# Shaping a minibinder for a STAS/SEC14 domain protein

How can a small helical protein cover an oily, uneven surface while accommodating the polar groups scattered across it? That is the problem posed by this site on a STAS/SEC14 domain-containing protein from Mycobacteriaceae. All structures and binding outcomes here are computed, and none comes from an experiment.

Target sequence: MIEKLNDFADNIAAFRCHGRMTKTDYETVLMPDIEDKRKRHKKLRAYTEIAPDFSFGPDAIWAGMKFGLRHFFSWERGALVTDLAWMHHAAKFYGRLGFLIPGGFRAFPTAEANKARDWIGEPQG

Starting binder: DEEKRRRLTLDLIRALFAVFIDSLKKGLSPKEILRRTIDFLADYGKEHPDAAPVVKVFYDAFAPLEEEIKEDDEDGENLLFAVFFFLGLA

Computed backbone of the complex, before any changes:
């Protein structure tokens, strides 16, 4: 389940994720928002709150990989807010790929959601 | 130079997706998929000298995951899915 979050700048694609992520979530919530924002912005930022019960559905993985191969687009900064250890490890992986996301990709504990919101909104030079 | 690095990166990501998809079809475990990916990166860097700097970045990013997934197969699967899902968004 993916819900769009409000009260973020227009260049920030912001979501809350809980339970099993499905192909429908990807195609009806995540992609339309990102594609619409890309019409107005060359680079986007991502902010995602991830509940402890979150998991990737198999159909969502396949959909994400398929669209990525067809629609390249630039992320400049990303924030994950979660207590899931495997998500923190994934964020460290993306942090090591700094040239892909030049503004950085960071995971924050759920208790530090305000720090994540401040950081994702900071100007980039 | 920047445009060349982006193209070499996209070529590598496509190759990594192909390895991941094939590994899933063969029913490989998360640890087996990761080992195969690391070995593939080493070979790819030798085969494509102009991509070697980009390959090194990916190799150094993937290698620590081997330690991180050895203790929990379910978390290892989720970790790899997260890794490859977000590579598809780049």
């Amino acid at each position: 389940m993916i819900e769009k979050l409000n009260d973020f700048a227009d260049n920030i694609a912001a979501f809350r994720c809980h339970g099993r992520m499905t192909k429908t979530d990807y195609e009806t919530v995540l992609m339309p928002d990102i594609e619409d924002k890309r019409k107005r912005h060359k680079k986007l930022r991502a902010y995602t709150e991830i509940a402890p019960d979150f998991s990737f559905g198999p159909d969502a993985i396949w959909a994400g990989m398929k669209f990525g191969l067809r629609h390249f687009f630039s992320w400049e900064r990303g924030a994950l807010v979660t207590d899931l250890a495997w998500m923190h490890h994934a964020a460290k992986f993306y942090g090591r790929l700094g040239f892909l996301i030049p503004g950085g990709f960071r995971a924050f504990p759920t208790a530090e959601a305000n720090k994540a919101r401040d950081w994702i909104g900071e100007p980039q030079g | 130079d920047e445009e060349k690095r982006r193209r070499l990166t996209l070529d590598l990501i496509r190759a990594l997706f192909a390895v991941f998809i094939d590994s899933l079809k063969k029913g490989l475990s998360p640890k087996e998929i990761l080992r195969r990916t690391i070995d593939f990166l080493a070979d790819y860097g030798k085969e494509h000298p102009d991509a070697a700097p980009v390959v090194k970045v990916f190799y150094d990013a993937f290698a620590p995951l081997e330690e991180e997934i050895k203790e929990d197969d379910e978390d290892g699967e989720n970790l790899l899915f997260a890794v490859f899902f977000f590579l598809g968004l780049a």

Each candidate makes changes to the 90-residue binder and is compared with the parent sequence, the best design so far.

## Candidate 1

Q: What comes of changing Leu79 to Gln and Val83 to Ala, both in helix 4?

A: The result is a far poorer predicted binder. Leu79 lies against target Trp86, His89 and Ala90, whereas Gln reaches only His89. Ala83 still meets target Phe93, but the backbone hydrogen bonds from binder positions 83 and 87 to target Tyr94 disappear. Reduced nonpolar coverage may contribute.

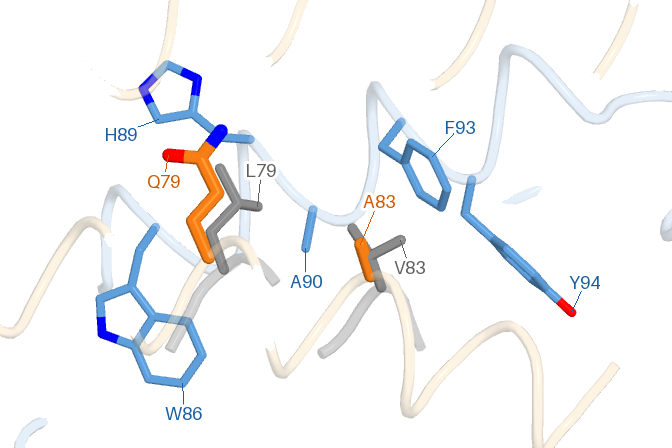
Leu79 to Gln and Val83 to Ala near target Trp86, His89 and Phe93, with old side chains gray, new ones orange and target residues blue. These views use one predicted model apiece and draw its polar contacts as dashes; the text counts only contacts that most of the models share.

## Candidate 2

Q: How does helix 3 take Phe58 to Tyr, Phe62 to Ala and Glu68 to Arg?

A: This candidate is a poorer predicted binder. Tyr58 adds target Phe99, but Ala62 hardly reaches target Phe93, and Arg68 puts positive charge near target Lys92. Both the missing ring and the repulsion are plausible costs.

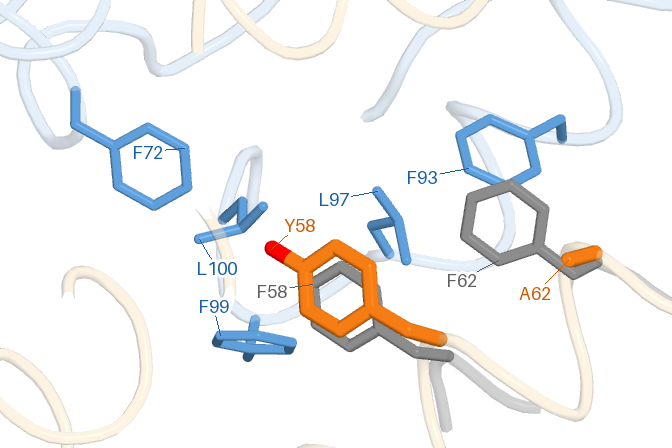
Phe58 to Tyr and Phe62 to Ala beside target Phe93, Leu97 and Phe99.

## Candidate 3

Q: What about Ile21 to Tyr, Pro64 to Glu and Val83 to Met?

A: Together they make a far poorer predicted binder. Glu64 forms a salt bridge with target Arg96, but binder Ala61 loses its backbone hydrogen bond to that residue. Tyr21, in helix 1, gives up target Met65, and Met83 lacks the backbone bond to target Tyr94.

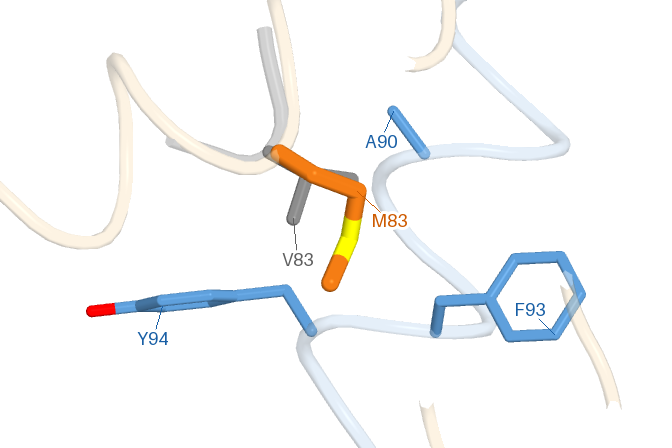
Val83 to Met with target Ala90, Phe93 and Tyr94.

## Candidate 4

Q: What follows from Arg14 to Trp, Glu68 to Gln and Asn78 to Phe?

A: A far poorer predicted binder emerges. Gln68 hydrogen-bonds to target His89 and Phe78 adds target Ser55, but Trp14 only grazes target Leu69, and binder Leu65 leaves target Phe93. These shifts do not readily explain so large a drop.

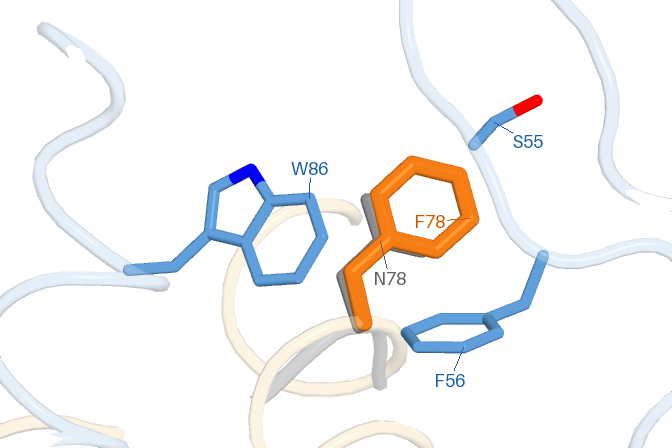
Asn78 to Phe near target Ser55, Phe56 and Trp86.

## Candidate 5

Q: How do Lys4 to Glu, Asn78 to Gln and Phe86 to Met fare?

A: They give a better predicted binder, which becomes the parent sequence. Gln78, one carbon longer than Asn, keeps target Trp86, adds Ser55 and Phe56, and hydrogen-bonds to the Phe56 backbone. Flexible Met86 keeps target Tyr94, gains a backbone bond to it and reaches target Phe105. Position 4 has no lasting contact, so the helix 4 changes are the likelier contributors.

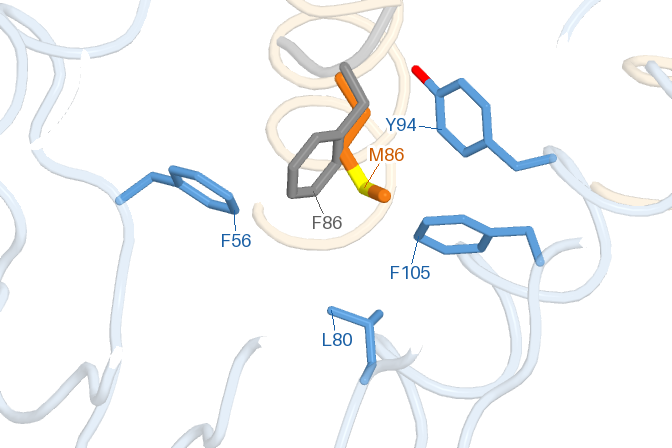
Phe86 to Met among target Phe56, Leu80, Tyr94 and Phe105.

## Candidate 6

Q: What is the effect of Ile21 to Phe, Val57 to Tyr and Leu65 to Asp?

A: The design is a far poorer predicted binder. Phe21 adds target Ile61, but Tyr57 loses target Leu97, and Asp65 trades target Phe93 for a salt bridge with Arg96. The charge pair probably cannot replace helix 3's nonpolar contacts.

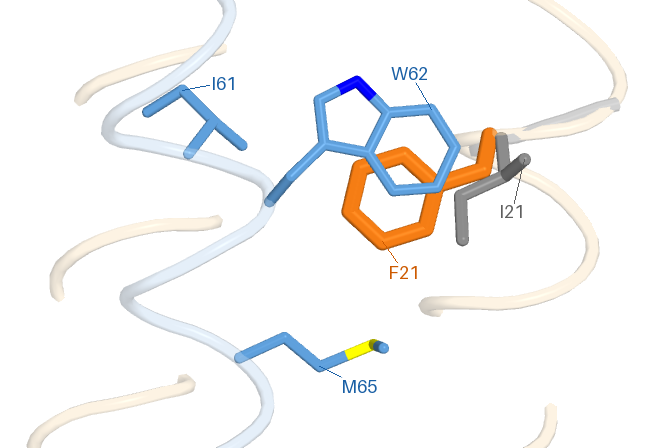
Ile21 to Phe beside target Ile61, Trp62 and Met65.

## Candidate 7

Q: Where do Ile13 to Leu, Ala61 to Gly and Phe81 to Tyr lead?

A: They lead to a poorer predicted binder. Leu13 and Tyr81 keep their partners. Gly61 retains the backbone bond to target Arg96 but has no methyl group to meet target Phe93 and Leu97. Glycine may also loosen helix 3.

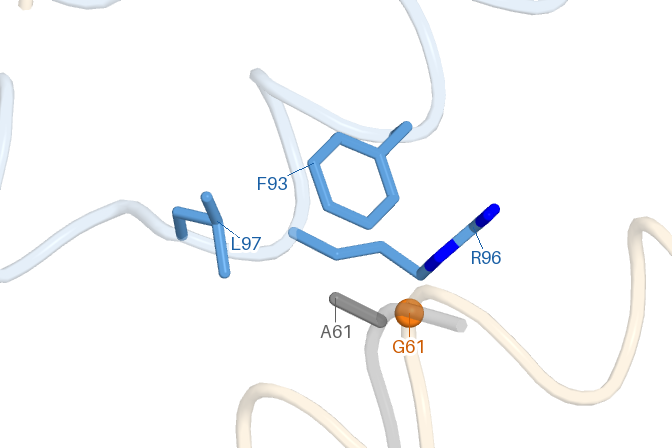
Ala61 to Gly with target Phe93, Arg96 and Leu97.

## Candidate 8

Q: What happens with Glu68 to Tyr, Gly88 to Ser and Ala90 to Ser?

A: This is a better predicted binder, and all three changes carry forward. The Tyr68 ring meets target Trp86 as well as His89. Ser88 exchanges a backbone bond to target Gly68 for contact with Gly64. At the binder's tip, Ala90 meets target Phe72 and Phe73, whereas Ser hydrogen-bonds to target Tyr94. Any of these could contribute.

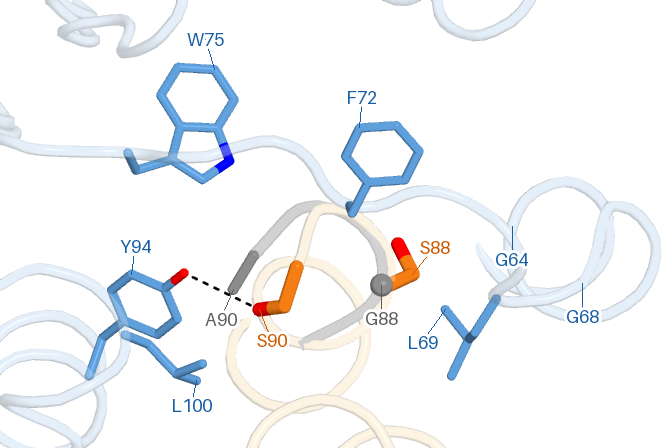
Ala90 to Ser and Gly88 to Ser near target Gly64, Gly68, Phe72 and Tyr94.

## Candidate 9

Q: What do Pro64 to Asp, Phe81 to Tyr and Phe85 to Tyr produce?

A: They produce a poorer predicted binder. Tyr81 keeps its contacts, but Tyr85 loses target Leu30 and Ile61, suggesting that a hydroxyl sits badly in this oily pocket. Asp64 pairs with target Arg96, while binder Ala61 loses its hydrogen bond there.

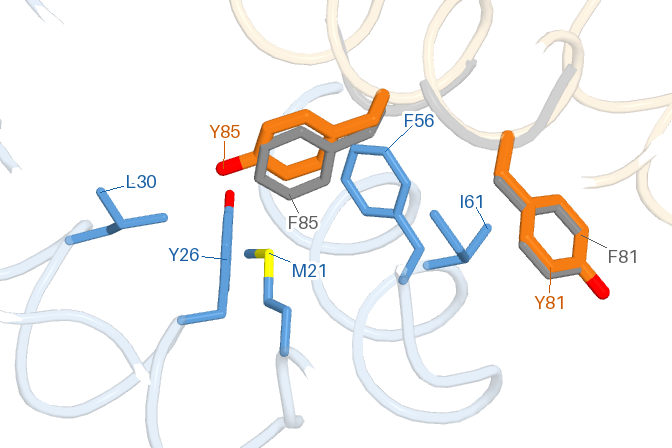
Phe85 to Tyr and Phe81 to Tyr among target Tyr26, Leu30, Phe56 and Ile61.

## Candidate 10

Q: How about Phe20 to Leu, Gln78 to Glu and Phe85 to Tyr?

A: The combination is a far poorer predicted binder. Tyr85 again loses target Leu30 and Ile61. The smaller Leu20 no longer reaches target Met65, and Glu78 keeps its hydrogen bond to target Phe56 but stops resting against it. Packing thins in three places, which may explain the drop.

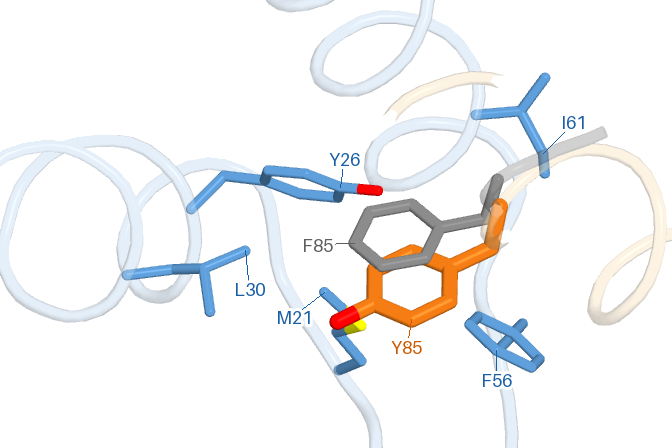
Phe85 to Tyr with target Met21, Tyr26, Leu30, Phe56 and Ile61.

## Candidate 11

Q: What results from Pro64 to Glu and Phe81 to Lys?

A: A poorer predicted binder results. Lys81 still touches target Phe56 and Ile61 but brings charge to a nonpolar patch. Glu64 bridges to target Arg96, and binder Ala61 again loses its hold on target Arg96 and Leu97, apparently an unfavorable exchange.

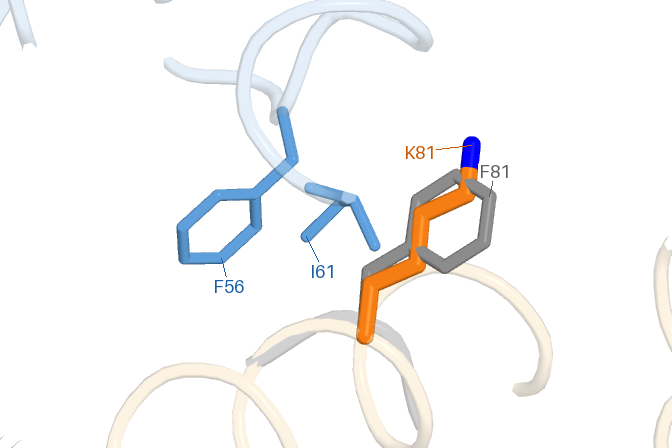
Phe81 to Lys beside target Phe56 and Ile61.

## Candidate 12

Q: How does the design respond to Tyr68 to Asp and Val83 to Ala?

A: It becomes a better predicted binder and the new parent sequence. Asp68 gives up target Trp86 but hydrogen-bonds to His89, a suitable partner for a carboxylate. Ala83 keeps target Phe93. Its acceptance here casts suspicion on Gln79 in candidate 1, although the surrounding sequence differs.

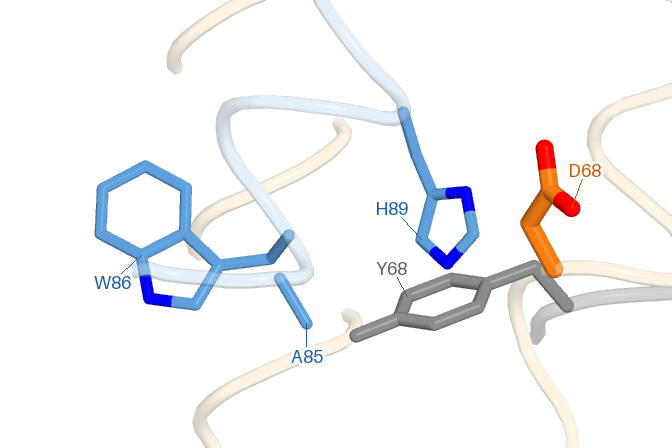
Tyr68 to Asp near target Ala85, Trp86 and His89.

## Candidate 13

Q: What do Arg14 to Gln and Leu89 to Phe bring?

A: The pair yields a poorer predicted binder. Gln14 keeps target Leu69, and Phe89 gains packing against target Tyr26, Ile34 and Trp75. However, binder Phe85 loses target Leu30. The new ring may crowd it, though the contacts alone leave the result unexplained.

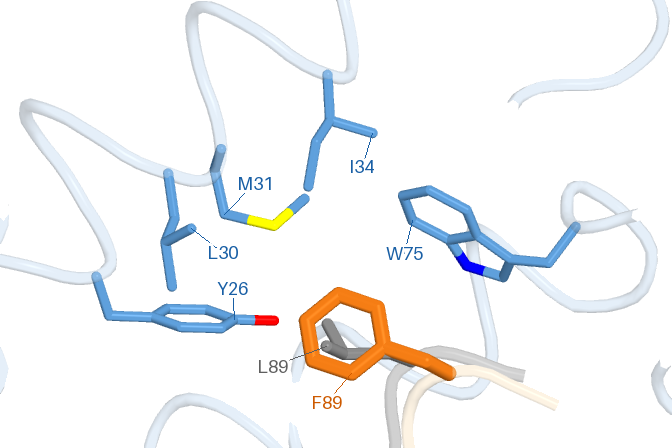
Leu89 to Phe among target Tyr26, Leu30, Ile34 and Trp75.

## Candidate 14

Q: What if the changes are Phe58 to Ile and Ala82 to Ser?

A: Then the design is a far poorer predicted binder. Phe58 spans target Leu97 and Phe99, whereas Ile merely brushes Leu97. Ser82 loses target Trp86 and places a hydroxyl in aromatic surroundings, where shedding water is probably costly.

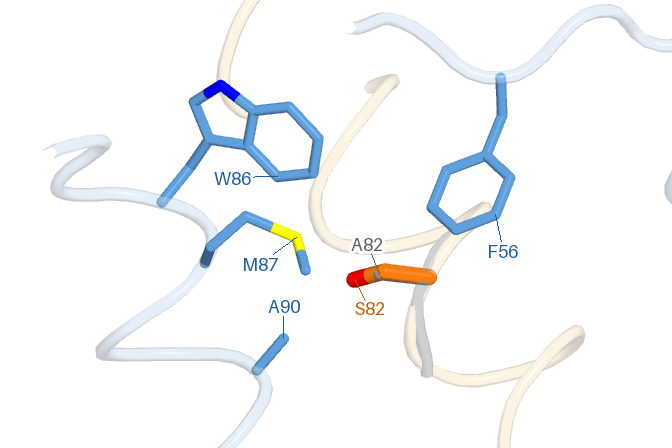
Ala82 to Ser with target Phe56, Trp86, Met87 and Ala90.

## Candidate 15

Q: How do Phe20 to Lys and Gln78 to Met turn out?

A: They make a far poorer predicted binder. Lys20 swaps packing against target Met65 for a hydrogen bond to the target Ile61 backbone. Met78 keeps the same neighbors but lacks the amide that bonds to target Phe56, so filling that space may not be enough.

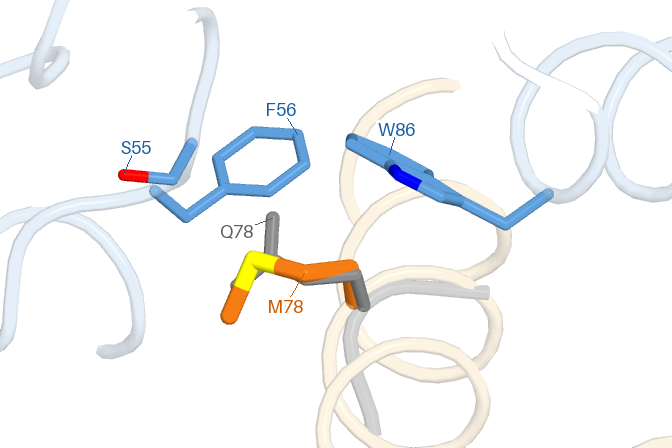
Gln78 to Met beside target Ser55, Phe56 and Trp86.

## Candidate 16

Q: What is the outcome of Arg14 to Tyr, Phe58 to Ile and Gln78 to Arg?

A: The outcome is a far poorer predicted binder. Tyr14 keeps target Leu69, but Ile58 again loses most of the ring's contact. Arg78 retains only target Trp86, without the bond to Phe56. The losses on helices 3 and 4 may add up.

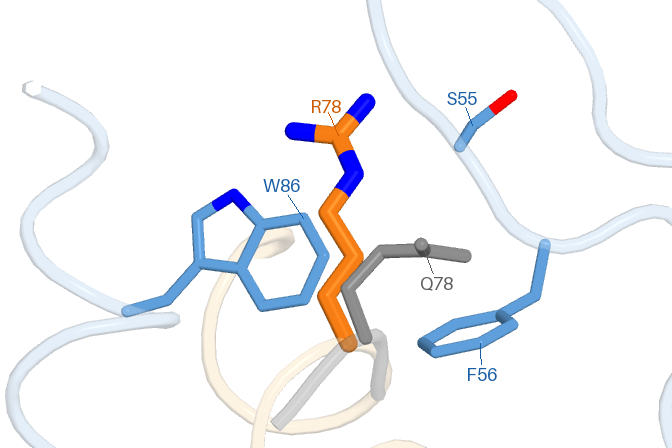
Gln78 to Arg near target Ser55, Phe56 and Trp86.

## Candidate 17

Q: What comes of Ile21 to Tyr and Met86 to Trp?

A: This candidate is a poorer predicted binder. Tyr21 again loses target Met65. Trp86 keeps target Tyr94 and Phe105 but exchanges target Ala90 for Ala46, and its rigid bulk may fit less easily than Met.

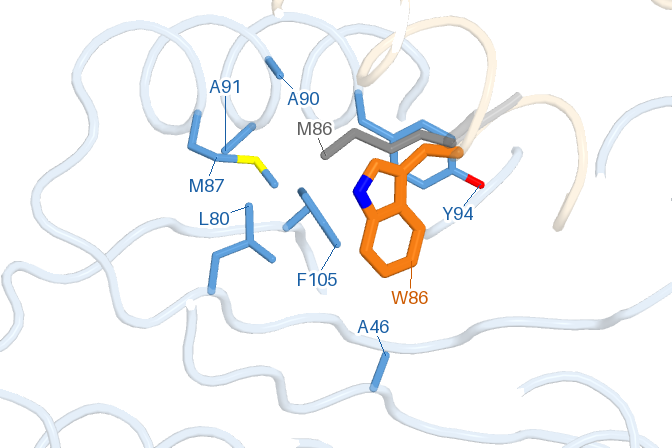
Met86 to Trp among target Ala46, Ala90, Tyr94 and Phe105.

## The resulting design

Candidate 12 is the best overall, a far better predicted binder than the start, with a confidently modelled interface. It carries Lys4 to Glu, Glu68 to Asp, Asn78 to Gln, Val83 to Ala, Phe86 to Met, Gly88 to Ser and Ala90 to Ser.

Final binder: DEEERRRLTLDLIRALFAVFIDSLKKGLSPKEILRRTIDFLADYGKEHPDAAPVVKVFYDAFAPLEEDIKEDDEDGEQLLFAAFFMLSLS

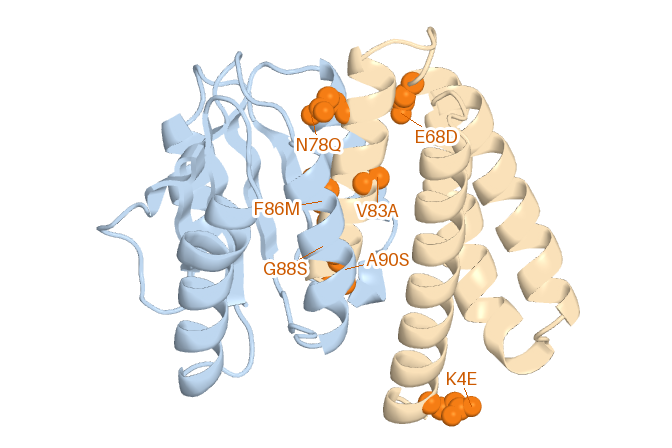
The final complex, with the target pale blue, the binder pale orange and side chains that differ from the start as orange spheres.

## What this target wants

Because the changes come in groups, preferences at single positions are inferences. The predictions favor a broad nonpolar face. On binder helix 4, that means Leu79, Phe81 and Phe85, small Ala82 and Ala83, and flexible Met86. On helix 3, Val57, Phe58, Ala61, Phe62 and Leu65 cover target Phe93, Leu97 and Phe99. On helix 1, Phe17, Phe20 and Ile21 cover target Met65.

The favored polar side chains have specific partners: binder Gln78 with the target Phe56 backbone, Asp68 with target His89, and Ser90 with target Tyr94.

The predictions argue against removing the binder's rings at 20, 58 and 62, adding polarity at 65, 79, 81, 82 or 85, and placing bulky aromatics at 21, 86 or 89. They also disfavor designs that gain a salt bridge to target Arg96 at the expense of nearby packing.